Nanobody substitutions against an S100-type calcium-binding protein

The target is an S100/CaBP-9k-type calcium binding subdomain-containing protein from Euacanthomorphacea: MVSADSVPQYSELELAINMFVTEFHKAADNGATMNTTQFQTLVSKQMPAVAKTVENEEGLGQVLNQMQVESGQNISFGNFWNLINKQAVQVFSTMLKEKSVKCHCLLQ

The starting binder is a nanobody, numbered sequentially along its chain: EVQLVESGGGLVQPGGSLRLSCAASGVTSDYYAMGWFRQAPGKGREFVATHRNLGGIGRTNYADSVKGRFTISRDNAGNSVYLQMNSLRAEDTAVYYCLFARLDLLTLLPVYSYWGQGTQVTVSS

A model of the two together, with the target as the first chain:
């Protein structure tokens, strides 16, 4: 068994970035982009908070619009990053409204 | 639907050791946490240890009261976690519950949580 002391530790930010990049590459079959079906599969498997939204065309369209994906185009990592950024902005807004909540959701 | 099967509880003398097991079935995500909580008679359920699986990368956390004595680990192949409990004390007597929490990739926060039936650990001479 390899102890944690003998293996380099990733910061929480480095871990999160690695997770997003790795999951994108897996969904895209190591291609530069993923199509809508690959995206829906990724969401249903790894993103349960969004999974129900993308099950119908209206919800999927809204999410694709948030990602700045134009009709008929595949999804780039830059597009996927827009969804990640949207989540971060929503978390920031929620914390401001509650004022009494300490939240280090991704950094803990 | 995730289902959990716990095992490994029993009666042991102070200073002894036990190993708890929890096998999860129905796991469809690579982002989840498994862990152990315990409940002593007349007390609330308290955190013991967790193992987060983050796309294959593991992160562990322990309650202060068990650090250095308990070790959580996972079976890479089977979605099982184990709690090795060493140097057991009377205060460790409790029903131990396995927890499975499905995490969201974007937030790493639990979306769904599932509890096992519990396994009794009794530390008595």
């Amino acid at each position: 068994m390899v102890s944690a002391d003998s293996v380099p530790q990733y910061s929480e930010l480095e871990l999160a970035i690695n997770m997003f990049v790795t999951e994108f590459h897996k969904a895209a079959d190591n291609g530069a982009t993923m199509n809508t079906t690959q995206f829906q599969t990724l969401v249903s498997k790894q993103m349960p908070a969004v999974a129900k939204t993308v099950e119908n065309e209206e919800g999927l369209g809204q999410v694709l619009n948030q990602m700045q994906v134009e009709s008929g185009q595949n999804i780039s990592f830059g597009n996927f990053w827009n969804l990640i950024n949207k989540q971060a902005v929503q978390v920031f807004s929620t914390m401001l409204k509650e004022k009494s909540v300490k939240c280090h959701c991704l950094l803990q | 639907e995730v289902q959990l099967v716990e095992s490994g509880g029993g009666l042991v003398q102070p200073g002894g050791s036990l190993r708890l097991s929890c096998a999860a079935s129905g796991v469809t995500s690579d982002y989840y946490a498994m862990g152990w909580f315990r409940q002593a008679p007349g007390k609330g359920r308290e955190f013991v240890a967790t193992h987060r699986n983050l796309g294959g990368i593991g992160r562990t956390n322990y309650a202060d009261s068990v650090k250095g004595r308990f070790t959580i680990s996972r079976d890479n192949a089977g979605n099982s976690v184990y709690l090795q409990m060493n140097s057991l004390r009377a205060e460790d007597t409790a029903v131990y519950y396995c927890l499975f929490a499905r995490l969201d990739l974007l937030t790493l926060l639990p979306v769904y949580s599932y509890w096992g039936q519990g396994t009794q650990v009794t530390v008595s001479s």

All structures and binding effects here are predicted by computation, and none is an experimental finding.

1. Were the binder to carry phenylalanine in place of both Tyr31 and Tyr112, how would it fare against the starting design? Far worse, by prediction. Tyr31, in CDR1, rests against the target's Met19, Glu23 and Gln46 and hydrogen-bonds to Glu23, while Tyr112, in CDR3, only grazes Pro48. The variant has no reliable placement. Phenylalanine keeps the ring but lacks the hydroxyl, so losing the Glu23 bond is a plausible cause.

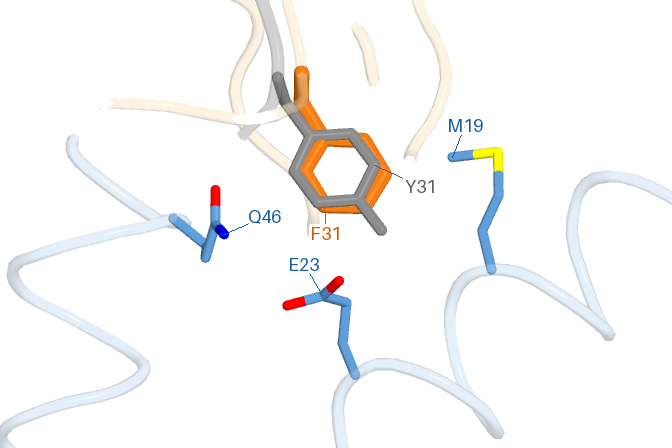
Phenylalanine (orange) in place of Tyr31 (gray), with the target's Met19, Glu23 and Gln46 (blue). Throughout, dashed lines are the polar contacts of just the one model drawn; the text follows the consensus of the predictions, so the two can differ.

2. Do isoleucine in place of Leu105 and glutamine in place of Leu108, both in CDR3, make a stronger binder, a weaker one or no change? A stronger one, as modelled. Ile105 keeps the backbone hydrogen bond to the target's Gln46 and the packing on Glu23, Gln46 and Met47, but leaves Met19 and Phe20. Leu108 lay against the target's Met19 and Leu106, whereas Gln108 just brushes Ala16, Met19 and Phe20.

The binder also shifts. Its Arg52 gains a salt bridge to Glu12 and its Leu54 reaches Met19, while Ser29 and Asp30 lose their bonds to Lys45, and Asp30 moves away from the like-charged Glu23. The benefit may come from this reseating. Both substitutions enter the running best.

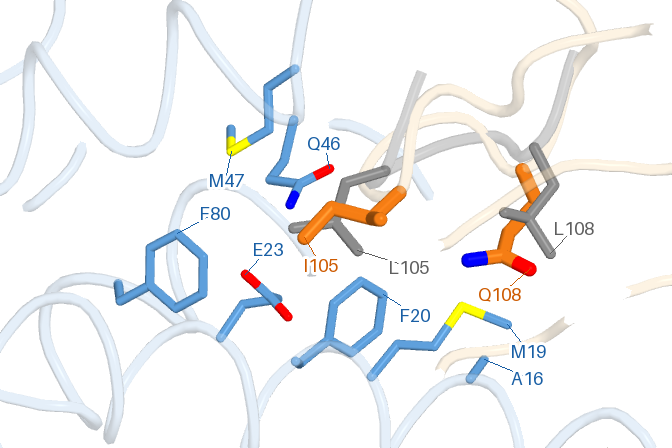
Isoleucine in place of Leu105 and glutamine in place of Leu108, with target residues including Met19, Phe20, Gln46 and Met47.

3. Is binding diminished with valine in place of Leu54 and isoleucine in place of Ala101? Yes, predicted binding falls sharply. Val54, in CDR2, touches the target's Leu15 and Met19 as leucine did, and Ile101, in CDR3, reaches the target's Leu106 where alanine had no steady partner. However, the binder's Tyr31 loses both its hydrogen bond and its packing with Glu23, which may outweigh the added contact.

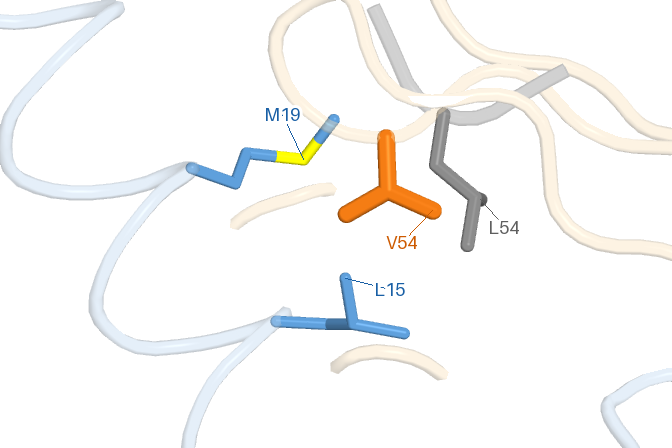
Valine in place of Leu54, with the target's Leu15 and Met19.

4. With serine in place of Asp30 and phenylalanine in place of Arg59, does the binder attach better? No, it is expected to attach far less well. In the running best, Asp30 forms a salt bridge with the target's Lys26, and Arg59, in CDR2, hydrogen-bonds to Gln9 and leans on Gln9 and Leu15. The variant cannot be placed with confidence. Serine has no charge to offer and phenylalanine no side-chain hydrogen bond, so either loss could matter.

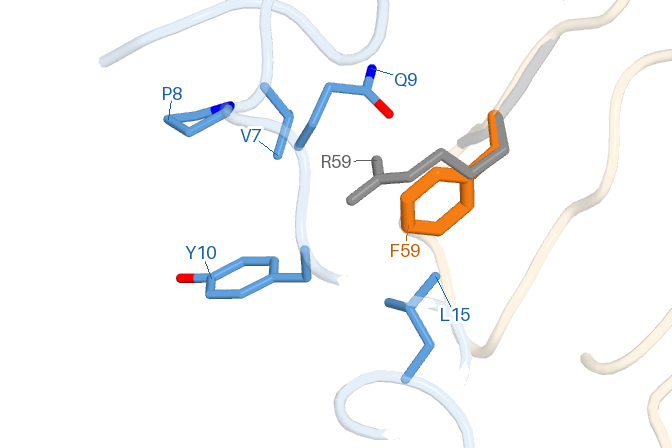
Phenylalanine in place of Arg59, overlaid on the earlier design's pose, with target residues including Gln9, Tyr10 and Leu15.

5. Are valine in place of Asp104 and leucine in place of Thr107 likely to hurt the interaction? Yes, severely, according to the prediction. In CDR3, Asp104 sits against the target's Met47 and Pro48 and hydrogen-bonds to the backbone of Ala49, while Thr107 meets Gln87. No dependable pose emerges for the variant. Valine may look suited to methionine and proline neighbors, but its side chain cannot accept a backbone hydrogen bond.

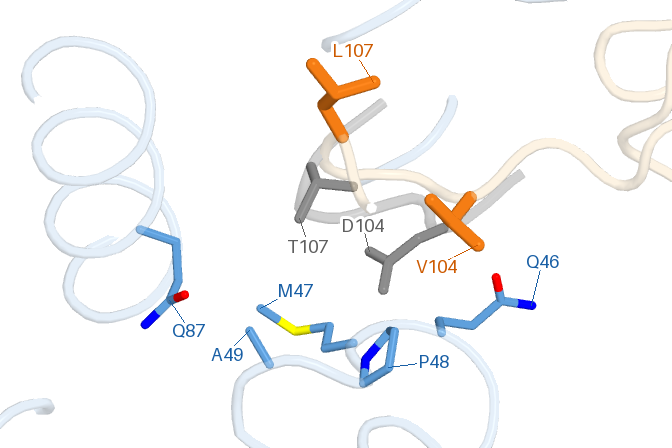
Valine in place of Asp104 and leucine in place of Thr107, with target residues including Met47, Pro48, Ala49 and Gln87.

6. Do serine in place of Asp104 and aspartate in place of Ile105 improve recognition of the target? No, predicted recognition worsens greatly, and the pose is uncertain. Serine is polar but may be too short to reproduce the bond from Asp104 to the target's Ala49. Aspartate at 105 would put a negative charge where isoleucine packs against Met47 and the acidic Glu23, probably a poor match for both.

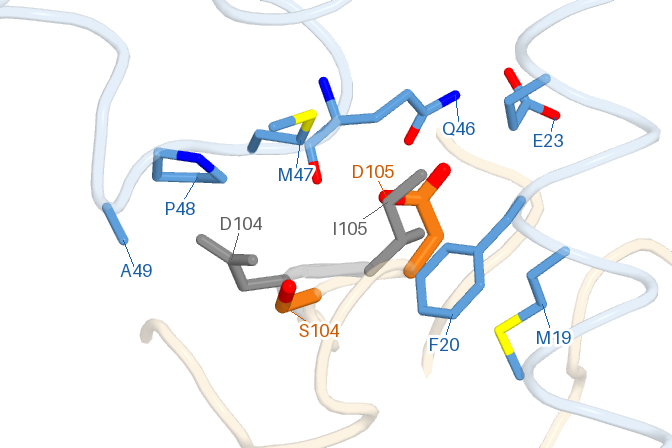
Serine in place of Asp104 and aspartate in place of Ile105, overlaid on the earlier design's pose, with target residues including Glu23, Met47 and Ala49.

7. How would glycine in place of Thr28 and phenylalanine in place of Tyr31 fare against the running best? Likely far worse, with no trustworthy pose predicted. Thr28 has no lasting contact with the target, whereas Tyr31 hydrogen-bonds to Glu23. This repeats the result of step 1 with a different companion substitution, strengthening the suspicion that the hydroxyl matters, although glycine could also loosen CDR1.

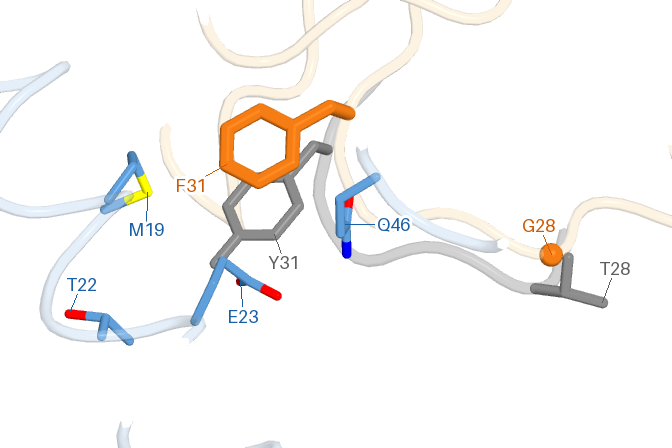
Glycine in place of Thr28 and phenylalanine in place of Tyr31, with the target's Met19, Thr22, Glu23 and Gln46.

8. Is the binder stronger, weaker or unchanged with aspartate in place of Arg102 and leucine in place of Gln108? Much weaker, as computed. Arg102, in CDR3, only skims the target's Ser44 and Lys45, and aspartate has no steady contact there. Leu108 grazes Ala16 and Met19 but misses Phe20, which glutamine brushed, and the binder's Arg59 gains packing on Tyr10. These small changes do not explain so large a drop.

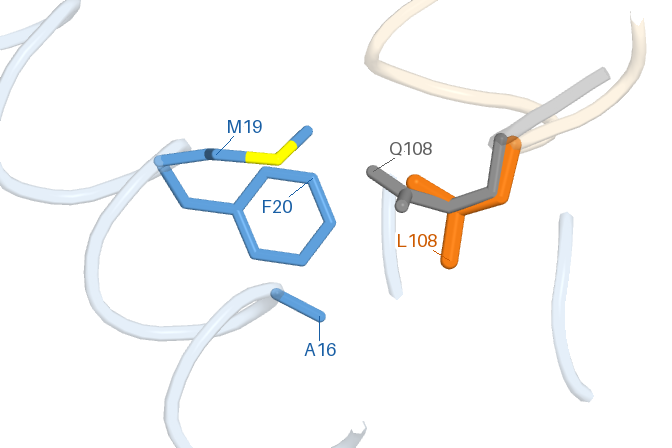
Leucine in place of Gln108, with the target's Ala16, Met19 and Phe20.

9. Do tryptophan in place of Leu109 and phenylalanine in place of Val111 diminish binding? Yes, in the model they do. Trp109 reaches the target's Lys102 and His104, where leucine had no firm partner, and Phe111 rests on Pro48 as valine did. The binder's Ile105 gains Phe20, but its Leu106 loses Leu83. The larger rings may disturb how CDR3 sits on the target's helices.

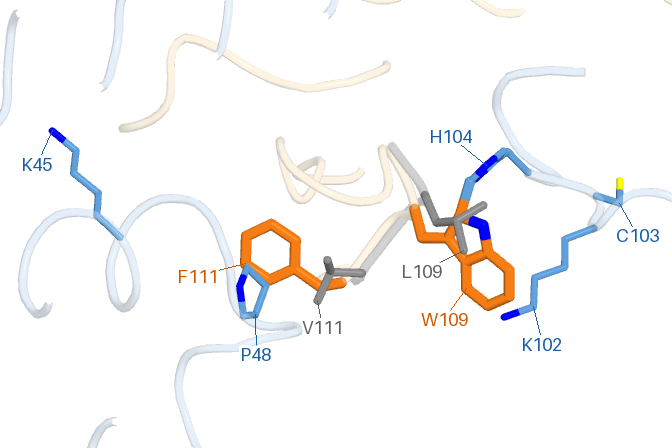
Tryptophan in place of Leu109 and phenylalanine in place of Val111, with target residues including Pro48, Lys102 and His104.

10. Does the binder attach better with phenylalanine in place of Leu106 and tyrosine in place of Thr107? No, its predicted attachment is far poorer. Phe106 meets the same target residues as leucine: Met47, Leu83, Ile84 and Gln87. Tyr107 lies on Ala49 where threonine touched Gln87, and the binder's Ile105 gains Phe20. The contacts leave the decline unexplained, though two rings may crowd this spot.

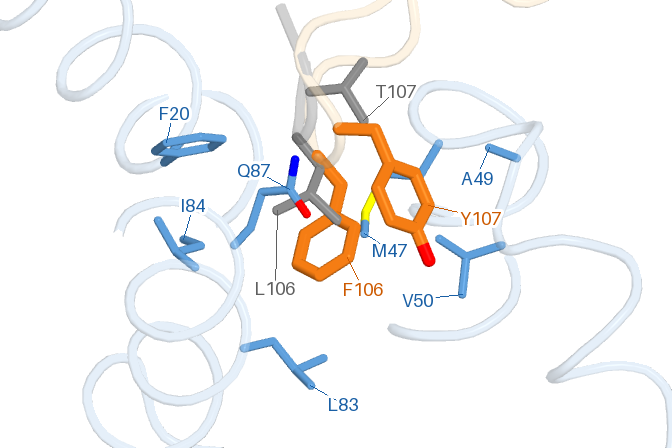
Phenylalanine in place of Leu106 and tyrosine in place of Thr107, with target residues including Met47, Ala49, Leu83, Ile84 and Gln87.

11. Would methionine in place of Leu54 and threonine in place of Arg59 hurt the interaction? Yes, they are predicted to hurt it. Leu54 packs against the target's Leu15 and Met19, but methionine barely reaches Met19. Thr59 keeps Leu15 and gives up arginine's hydrogen bond and packing with Gln9. Elsewhere the binder's Ile105 gains Phe20 and its Thr107 leaves Gln87. A looser CDR2 grip is a reasonable explanation.

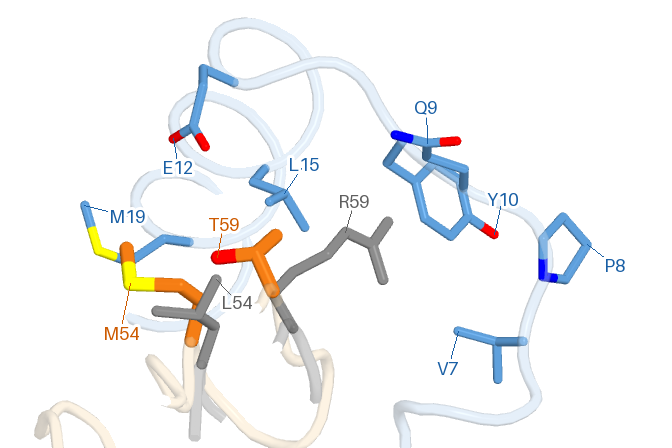
Methionine in place of Leu54 and threonine in place of Arg59, with target residues including Gln9, Leu15 and Met19.

12. Do arginine in place of Ala101 and leucine in place of Gln108 confer improved recognition? No, modelled recognition worsens. Unlike alanine, Arg101 lies against the target's His104 and hydrogen-bonds to its backbone, and the binder's Pro110 gains Cys105. Yet Leu108 grazes only Met19, and the binder's Leu54 loses Met19. Contacts near the target's C-terminus seem not to repay a looser hold on this helix.

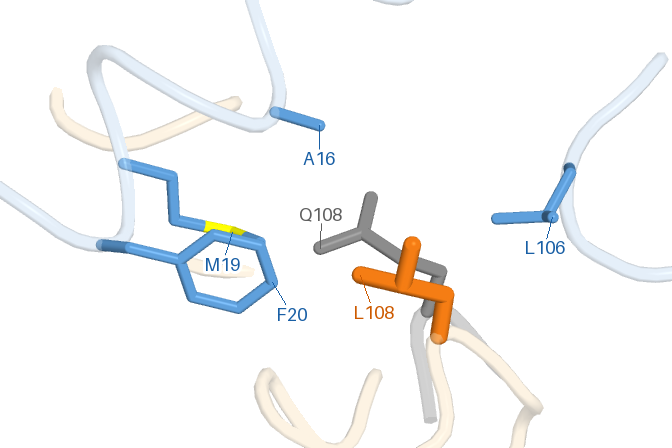
Leucine in place of Gln108, with the target's Ala16, Met19, Phe20 and Leu106.

13. Were the binder to carry leucine in place of Pro110 and aspartate in place of Ser113, how would it fare? Likely better, the prediction says. Pro110 touched the target's Leu106, but leucine makes no steady contact, and position 113 makes none before or after. The gains lie elsewhere in CDR3: Arg102 now packs on Pro48 and Leu103 on Met19. Removing proline's backbone constraint may let the loop settle. Both substitutions join the running best.

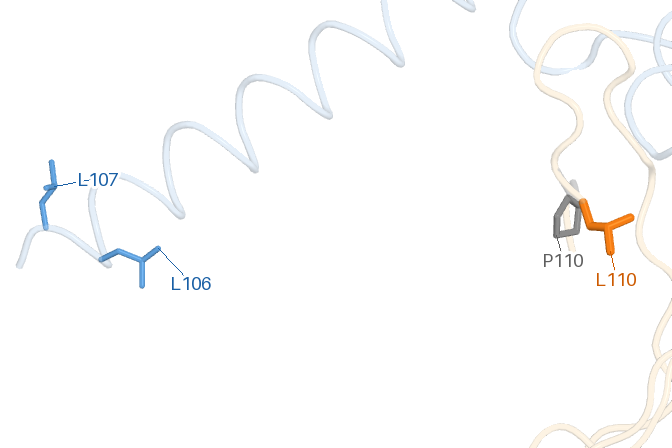
Leucine in place of Pro110, with the target's Leu106 and Leu107.

14. Do glutamine in place of Ser29 and glutamine in place of Arg102 strengthen binding, weaken it or leave it alone? They strengthen predicted binding. Gln29 gives up serine's hydrogen bond to the target's Gln46, but the binder's Asp30 now forms one. Gln102 keeps Pro48 and adds a hydrogen bond to the backbone of Lys45, where a neutral amide may be more comfortable than a second positive charge. The binder's Arg59 also gains Leu15, and its Ile105 gains Phe20. Both substitutions are carried forward.

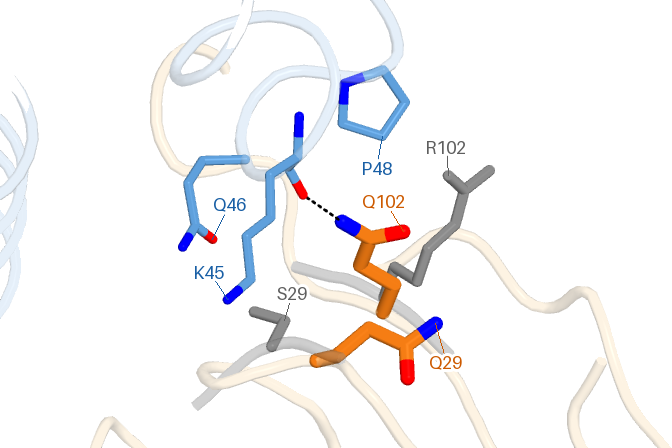
Glutamine in place of both Ser29 and Arg102, with the target's Lys45, Gln46 and Pro48.

15. Is binding diminished with arginine in place of Tyr31 and phenylalanine in place of Leu109? Yes, greatly, as computed. Arg31 keeps packing on the target's Met19 and Glu23, forms a salt bridge with Glu23 and hydrogen-bonds to Gln46, but sits near the positive Lys26. Phe109 touches Val91 where leucine now touches Cys105. Although the binder's Arg59 gains a bridge to Glu12, its Asp30 loses the Gln46 bond and its Ile105 loses Met19 and Phe20. New salt bridges apparently cannot offset the repulsion and lost contacts.

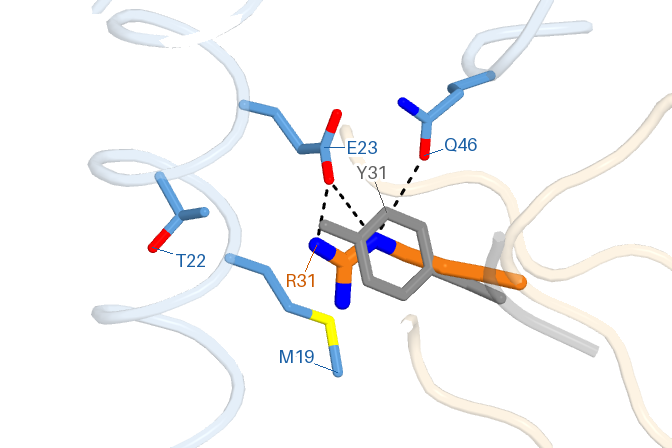
Arginine in place of Tyr31, with the target's Met19, Thr22, Glu23 and Gln46.

16. With glutamate in place of Asp30 and tyrosine in place of Arg52, does the binder attach better? No, it is predicted to attach less well. Asp30 bridges the target's Lys26 and Lys45 and hydrogen-bonds to Gln46. The longer glutamate keeps only Lys26 and remains near the like-charged Glu23. Tyr52 forfeits arginine's salt bridge to Glu12 and merely grazes the target's Gln108. The binder's Val111 and Tyr112 gain packing on Pro48, evidently too little to compensate.

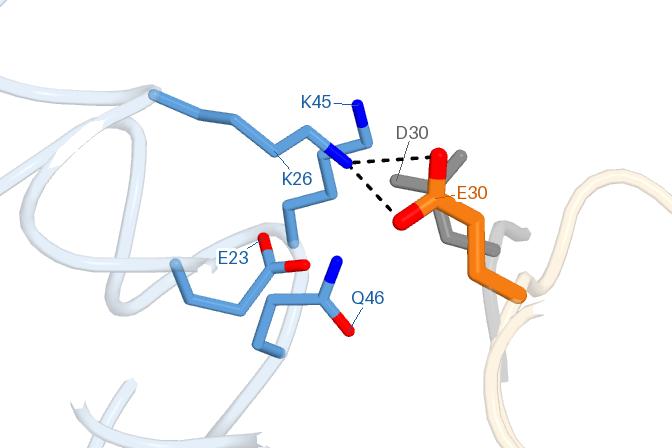
Glutamate in place of Asp30, with the target's Glu23, Lys26, Lys45 and Gln46.

The best design overall comes from step 14 and carries Gln29, Gln102, Ile105, Gln108, Leu110 and Asp113. It has a confidently modelled interface and is predicted to bind far better than the starting design.

Its sequence is: EVQLVESGGGLVQPGGSLRLSCAASGVTQDYYAMGWFRQAPGKGREFVATHRNLGGIGRTNYADSVKGRFTISRDNAGNSVYLQMNSLRAEDTAVYYCLFAQLDILTQLLVYDYWGQGTQVTVSS

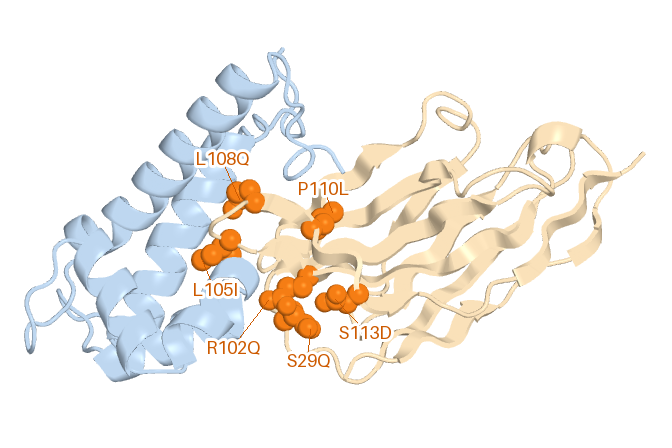
The final complex, with the target pale blue, the binder pale orange and side chains that differ from the start as orange spheres.

What does this target want from a binder? Substitutions always came in pairs, so each single preference is an inference. In CDR3, the predictions favor aliphatic side chains at the center: Ile105 against the target's Met19, Phe20 and Met47, and Leu106 against Met47, Leu83, Ile84 and Gln87. Around them, they favor polar groups that bond to the target's backbone, with Gln102 reaching Lys45 and Asp104 reaching Ala49. Small Thr107, polar Gln108 and leucine rather than proline at 110 complete the favored loop.

In CDR1, they favor a tyrosine at 31 to cover the target's Met19 and bond to Glu23, and a short acid at 30 to serve Lys26, Lys45 and Gln46. In CDR2, they favor Arg52 opposite Glu12, Leu54 on Met19, Ile57 on Leu15 and a long hydrogen-bond donor, Arg59, beside Tyr10.

The predictions argue against replacing Tyr31 or Asp104, putting an acid at 102 or 105, enlarging Ala101 and adding aromatic bulk to CDR3. Extra contacts at the edge tend not to pay when they come at the expense of the central ones.